# Mutations at the interface of a minibinder and a Coemansia DUF924 protein

The target is a DUF924 domain-containing protein from Coemansia.

Target sequence: MVIDAQIKAKFGALHTQVIATKEHVDAAKETPEGTLALIILLDQMGRNMYRGQAQAFSGDPIARSLAMFMVRRKFHEQLRLVKRSFVYMPLMHAEDAEAQELSVQMYTELAEQLKAPDEDAKNDDFAAFAQLHRDVIGEFGRFPSRNKALGRESTPEEAEWLKNPPF

Starting minibinder sequence: DEDEDEEEFEEAVEEVWEEVMELREDYLEENEDIEDLLELIEVVALYYVDKMAELMKKPGLAKRLMKYLMGGGDDDDDDDDDQ

This is the structural model for those sequences.
């Protein structure tokens, strides 16, 4: 996206400051909205700002911790259903089997909740995407698509997978 | 037509980010300390989430937008074997 450089210019300093200073994270956790906002900064904006670089994933440990905090405290239940999909993305993005199982659980639950009469089947795609991510972590323990950005050597099995990634 | 869906997708996402940038600029004219910056990110991020959720309801965009939000859409050409 052409906009990625503008996101970095506008939010890069804040992104760095939030990662460096735990007190800011703790302050935001006072509300579900504040917690979600940090998740967006770390999980979504970080990927825009540093696309193709290891730094794209630098906020992931904190974003995952915030998502776990939200789910454990049921803080996410104070948010509208459509916003909860953004709460769970750090779990789906984690190179961790336990986080992936929680991701699939939460997105499956969300898909059922979004089947109310005025919803459509497109919202079921969240659960399908979560399952695809879990399958990759179950097979490799990591996302092979990140190997180049992270300076990781792909195994022969990962190199074969990379020829036709499902996502 | 998938090419029209891709162009519509890119325009919609760029418009959301442009609105996010405008909202940030208006807010910063009055705010400088870290508490204000944390309020700023809350305003901006919730706007972003609401707009992306609205786009997700549009039939031609949902699947492509979900791939954008949940994965790396431009990773399709990230090929380590430039042989």
């Amino acid at each position: 996206m052409v906009i990625d450089a503008q996101i970095k210019a506008k939010f890069g300093a804040l992104h760095t400051q939030v990662i460096a200073t735990k007190e800011h994270v703790d302050a935001a956790k006072e509300t579900p909205e504040g917690t979600l906002a940090l998740i967006i900064l770390l999980d979504q904006m970080g990927r825009n700002m540093y696309r193709g670089q290891a730094q794209a994933f630098s906020g992931d440990p904190i974003a995952r911790s915030l998502a776990m905090f939200m789910v454990r405290r049921k803080f996410h239940e104070q948010l509208r259903l459509v916003k909860r999909s953004f709460v769970y993305m750090p779990l789906m993005h984690a190179e961790d089997a336990e986080a992936q199982e929680l991701s699939v659980q939460m997105y499956t639950e969300l898909a059922e909740q979004l089947k109310a009469p005025d919803e459509d089947a497109k919202n079921d795609d969240f659960a399908a995407f979560a399952q695809l991510h879990r399958d990759v972590i179950g097979e490799f323990g990591r996302f092979p698509s990140r190997n180049k950005a992270l300076g990781r050597e792909s195994t022969p099995e990962e190199a074969e997978w990379l020829k036709n990634p499902p996502f | 037509d998938e090419d029209e869906d891709e162009e519509e997708f890119e325009e919609a996402v760029e418009e959301v980010w442009e609105e996010v940038m405008e909202l940030r600029e208006d807010y910063l004219e009055e705010n400088e300390d870290i508490e204000d910056l944390l309020e700023l990110i809350e305003v901006v991020a919730l706007y972003y989430v609401d707009k992306m959720a609205e786009l997700m309801k549009k039939p031609g965009l949902a699947k492509r937008l979900m791939k954008y939000l949940m994965g790396g859409g431009d990773d399709d050409d990230d090929d380590d074997d430039d042989q």

All structures and effects on binding described here come from computation, not from experiment.

## Helix 1 and the surface around target K10

The first candidate combines the binder mutations R24→M and E42→R. In helix 1, R24 lies against target K10 and F11 and hydrogen-bonds to the K10 backbone, despite the lysine's like charge. In helix 2, E42 sits beside another like charge, target E33.

Predicted binding is essentially unchanged, and the starting design remains the parent, the design to which further mutations are added. The binder shifts, both new side chains only graze the target, and binder E25 loses its salt bridge to target K10. Lost polar contacts may offset any relief from charge repulsion.

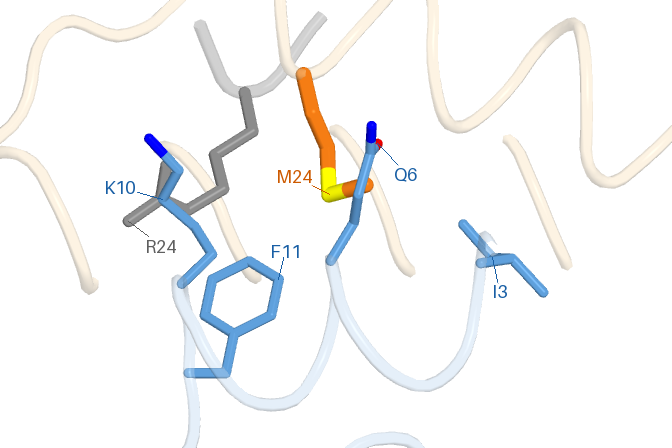
R24→M, with the old side chain in gray, the new one in orange, and target I3, Q6, K10 and F11 in blue. Each close-up shows one of several predicted models, with close polar atoms joined by dashes; some don't hold up in repeat predictions, and the text doesn't count them.

Next come M21→Q and Y68→S. M21, in helix 1, rests on target Q6, I7, K10 and F11, while Y68, in helix 3, touches target M1 and hydrogen-bonds to N48.

The modelled interface deteriorates sharply, so the parent is retained. Q21 merely brushes target K10, S68 has no stable partner, and the hydrogen bond and salt bridge to K10 disappear. Replacing two large packing residues with polar ones probably loosens the interface, although their shares cannot be separated.

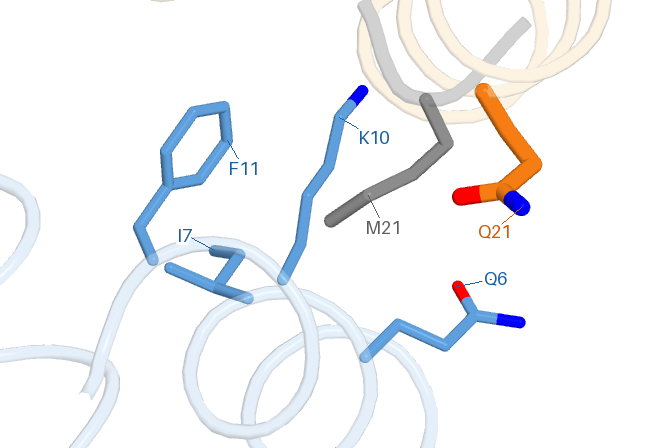
M21→Q beside target Q6, I7, K10 and F11.

## Helices 2 and 3 around target Q44 and F86

E42→L and V49→L place two leucines in helix 2. One replaces the acid next to target E33, and the other a valine nestled against target I40, K83 and F86.

This candidate is expected to be a much weaker binder and is dropped. L42 meets target G34, while L49 exchanges target I40 for L36. The longer side chain at 49 may fit poorly, but the contacts do not explain so large an effect.

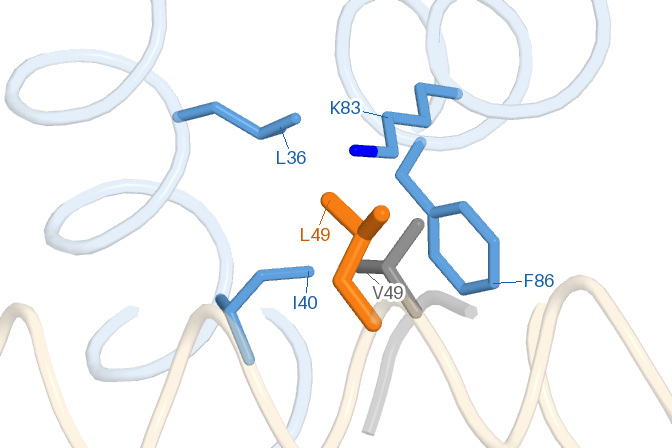
V49→L among target L36, I40, K83 and F86.

Y48→S removes a helix 2 ring that lies on target I40 and Q44 and hydrogen-bonds to the latter. It comes with D74→E, at a C-terminal loop position that skims target R51.

The pair is computed to be about neutral and is not kept. S48 loses the Q44 bond and hardly reaches I40, while E74 stays peripheral. The tyrosine thus seems less important than its contacts suggest.

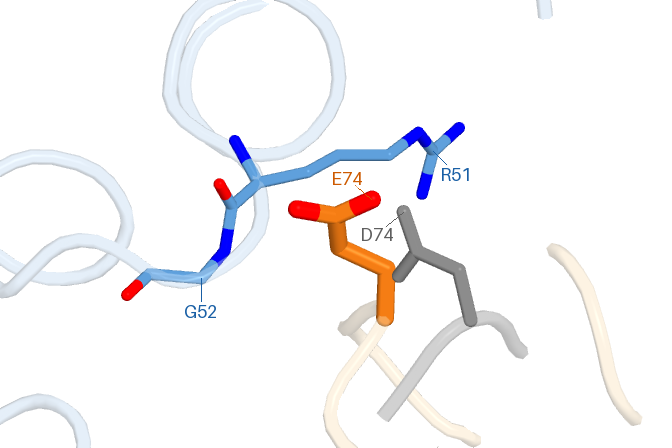
D74→E near target R51 and G52, with the old binder superimposed on the new pose.

The same tyrosine changes again in Y48→L, now with L69→V. In helix 3, L69 contacts target F86 and M89 and makes a backbone hydrogen bond to target Q44.

Predicted binding is reduced, and the parent stands. L48 makes only glancing contact with target I40, whereas V69 retains the leucine's partners. Because serine is tolerated at 48, suspicion falls on V69, whose shorter, β-branched side chain may fill its site less well.

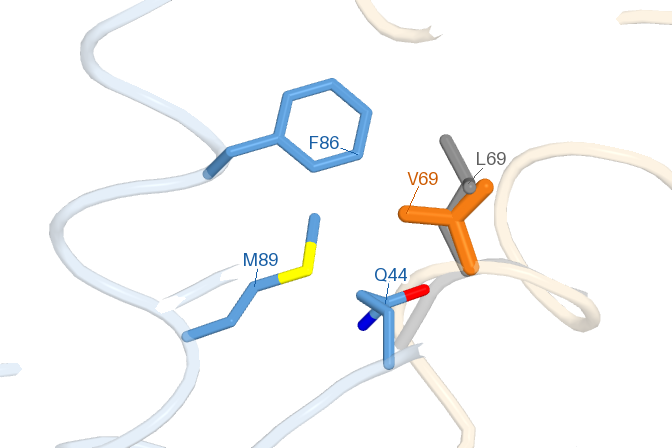
L69→V with target Q44, F86 and M89.

P59→D and M70→Q both lie in helix 3. P59 has no lasting target contact. M70 is surrounded by target M89, M92, Y107, F126 and F129, and its backbone hydrogen-bonds to H93 and H133.

The modelled interaction stays about as strong, and neither mutation is adopted. In a shifted pose, D59 forms a salt bridge with target K122. Q70 leaves the nonpolar pocket, touches target H93 and F167, and hydrogen-bonds to H133 and, through its backbone, R47. These polar contacts may compensate for the lost packing.

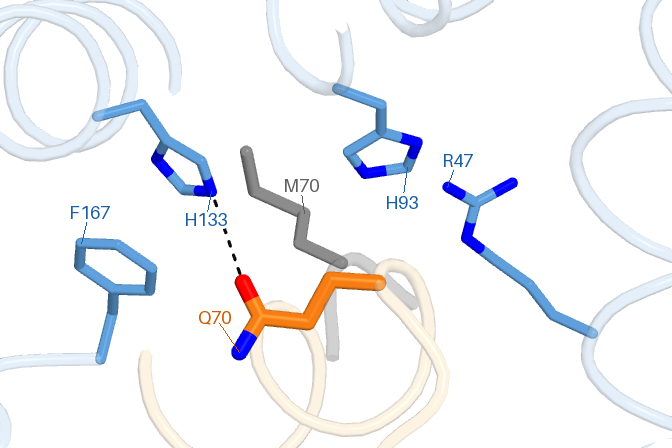
M70→Q with target R47, H93, H133 and F167, the old binder being overlaid on the new pose.

## The C-terminal loop and the helical faces

M21→L alters the methionine on target Q6, I7, K10 and F11, while G72→S adds a side chain to a loop glycine with no steady partner.

The modelled interface improves, and this candidate becomes the parent. L21 lies against target I3, Q6 and K10. S72 hydrogen-bonds to target S145 and, through its backbone, to R146. Leucine plausibly preserves nonpolar packing while serine anchors the loop, but neither mutation is tested alone.

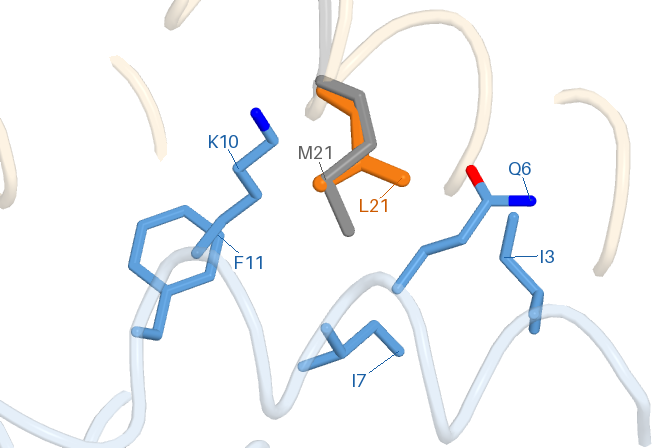
M21→L beside target I3, Q6, I7, K10 and F11.

On this parent, I41→L is paired with D80→F. I41, in helix 2, occupies a patch formed by target F11, L14, L41 and M45. D80, in the tail, makes no persistent contact.

Predicted binding is about the same, so the pair is set aside. The leucine additionally reaches target A37 and L38, while F80 finds no partner. Isoleucine may already cover this patch adequately.

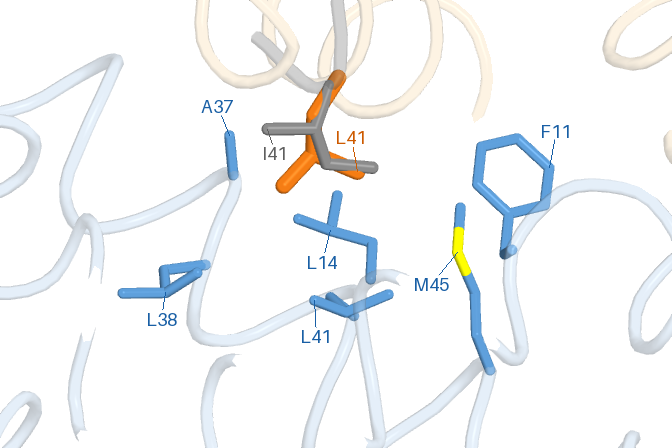
Binder I41→L among target F11, L14, A37, L38, L41 and M45.

E18→D and D75→Y change two marginal residues: E18 in helix 1 brushes target I3, and D75 in the loop brushes target R51.

The modelled interface neither improves nor deteriorates appreciably, leaving the parent in place. D18 remains marginal, and Y75 leans on target S145. An aromatic ring probably gains little from this small polar residue.

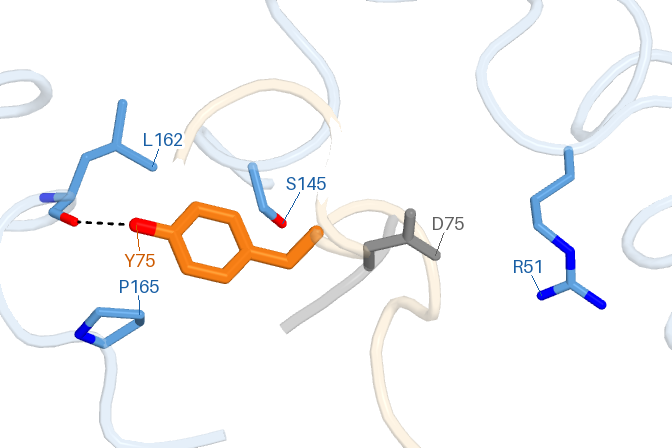
D75→Y with target R51, S145, L162 and P165.

Another candidate carries F9→M and E42→K. F9, in helix 1, does not steadily engage the target, and E42 in this parent rests on target G34 and A37.

The combination is computed to be roughly neutral and is not carried forward. K42 adds contact with target E33 but forms no salt bridge. Meanwhile, binder M70 loses target F126, and binder S72 loses its bond to S145. Opposite charge near E33 appears insufficient to give a net benefit here.

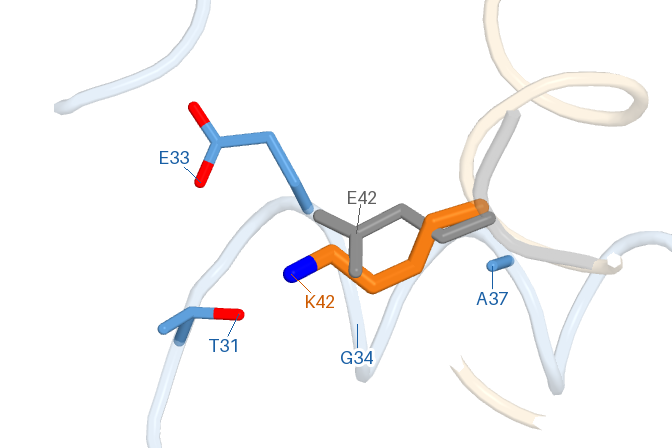
E42→K near target T31, E33, G34 and A37.

R24→A truncates the arginine on target K10 and F11, and M56→F enlarges a helix 2 residue that touches target F86 and F126.

The modelled interaction gets weaker, and both mutations are discarded. F56 keeps the same partners, but A24 scarcely reaches F11. Binder E25 loses its salt bridge to K10, and binder L38 leaves target A27 and A28. Since the R24→M candidate tolerates losing that bridge, the very short alanine or the rigid phenylalanine may impose a further cost.

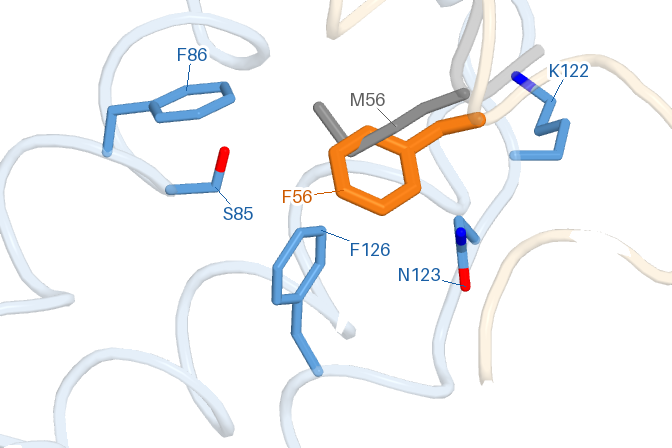
M56→F with target S85, F86, K122, N123 and F126.

E42→T and D75→K replace two acids, one lying on target G34 and A37 and the other just within reach of target R51.

Predicted binding is improved, making this candidate the new parent. T42 contacts target E33 and A37, while K75 lies along target R47 and R51 and hydrogen-bonds to N48. Threonine may ease repulsion from E33, and lysine may secure the loop through its length and hydrogen bond, despite the nearby arginines. Either or both could be responsible.

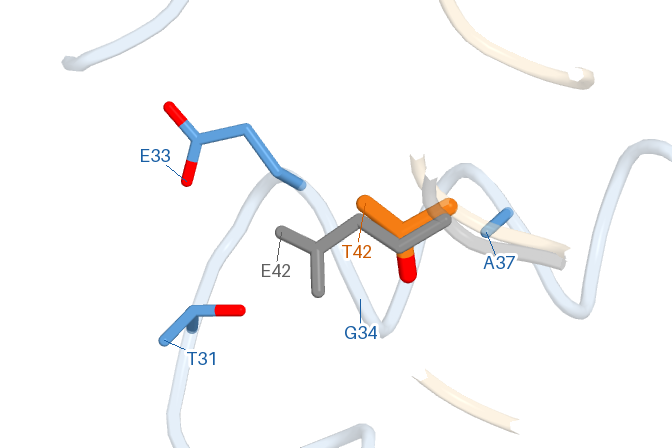
E42→T near target T31, E33, G34 and A37.

## The nonpolar core and its charged rim

I41→L returns at the patch around target F11 and M45, together with L46→D in helix 2, where the leucine touches target E33.

There is little change in predicted binding, and the parent is retained. Binder L41 again adds target A37 and L38. D46 forms a salt bridge with target K83 as binder D50 loses its own, which suggests an exchange with no net gain.

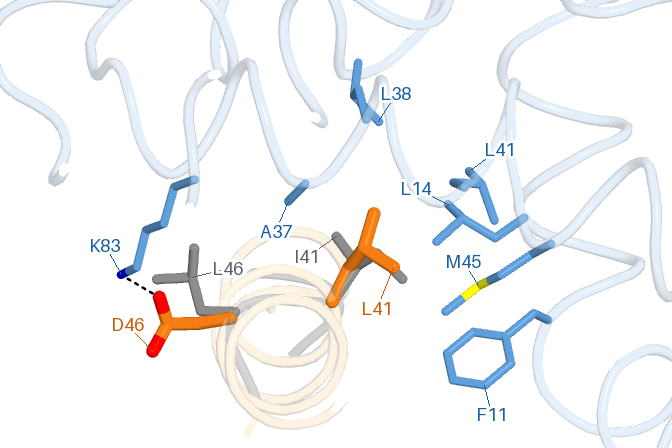
Binder I41→L and L46→D with target F11, L14, A37, L38, L41, M45 and K83.

V44→A and L69→T shrink two nonpolar residues. V44, in helix 2, touches target F11, and L69 sits against target F86 and M89.

This pair is computed to be unfavorable and is rejected. Both positions keep their partners, including the backbone bond to target Q44, so the likely loss is in buried nonpolar surface. The result echoes the L69→V candidate, although V44→A may also contribute.

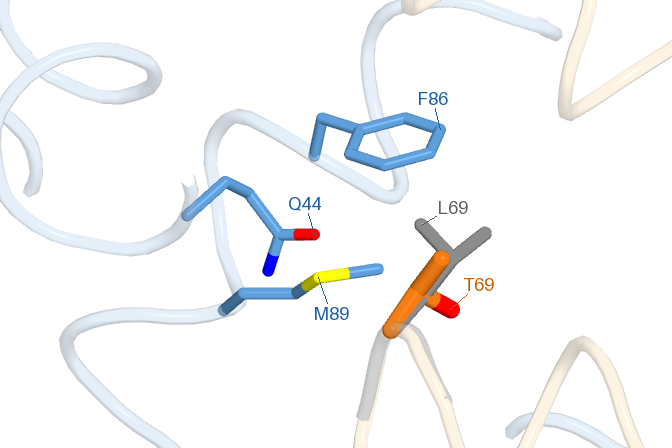
L69→T with target Q44, F86 and M89.

I41→L, again on target F11, L14, L41 and M45, is also combined with A62→K, at a helix 3 position lacking any stable contact.

The candidate is expected to bind about as well as the parent and does not replace it. K62 forms a salt bridge with target D125, and the leucine gains the same neighbors as before. The cost of stripping water from the charges may cancel the value of the bridge.

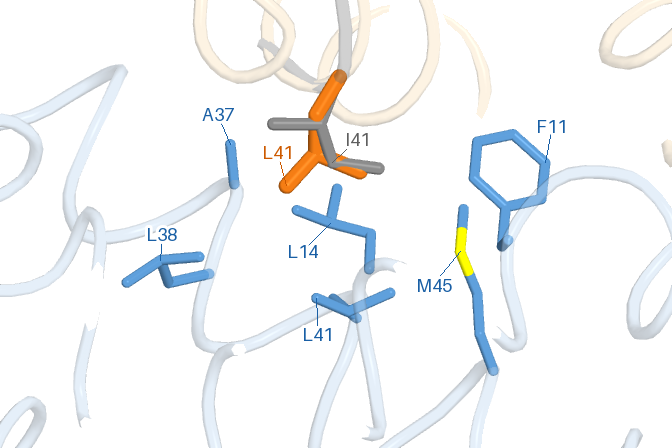
Binder I41→L against target F11, L14, A37, L38, L41 and M45.

## The interface as a whole

The best design carries M21→L, E42→T, G72→S and D75→K. Its interface is predicted with confidence, and it is expected to be a much stronger binder than the starting design.

Final sequence: DEDEDEEEFEEAVEEVWEEVLELREDYLEENEDIEDLLELITVVALYYVDKMAELMKKPGLAKRLMKYLMGSGDKDDDDDDDQ

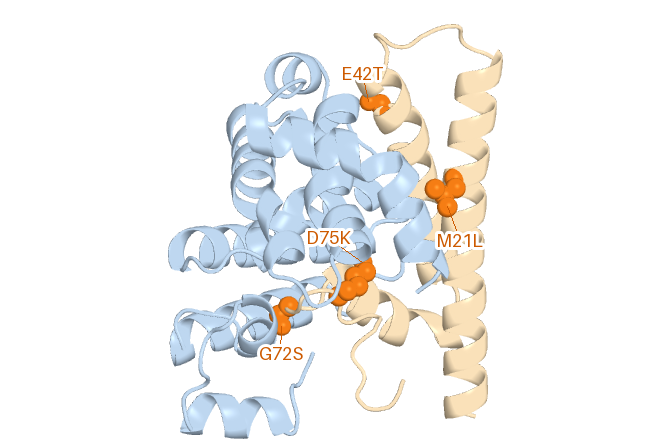
The final complex, with the target in pale blue, the binder in pale orange and the mutated side chains as orange spheres.

The predictions favor a broad nonpolar face. Binder W17 and L21 cover the region around target I3, binder I41 and V44 meet target F11, and binder V49 and L69 meet target F86. Leucine appears to serve as well as isoleucine at 41. Binder M70 fills the pocket by target F129, although both it and binder Y48 can be replaced in particular pairings.

Around this core, the models favor binder R24 and E25 at target K10, a small neutral residue at 42, and a loop that hydrogen-bonds through S72 and K75. The evidence comes from paired mutations, so individual preferences remain inferences.

The predictions disfavor the combinations that put a polar residue at 21 with serine at 68, leucines at 42 and 49, or alanine at 24 with phenylalanine at 56, as well as both that put a short β-branched residue at 69. Candidates that reverse the charge at 42 or add salt bridges from 46, 59 or 62 bring no clear predicted gain.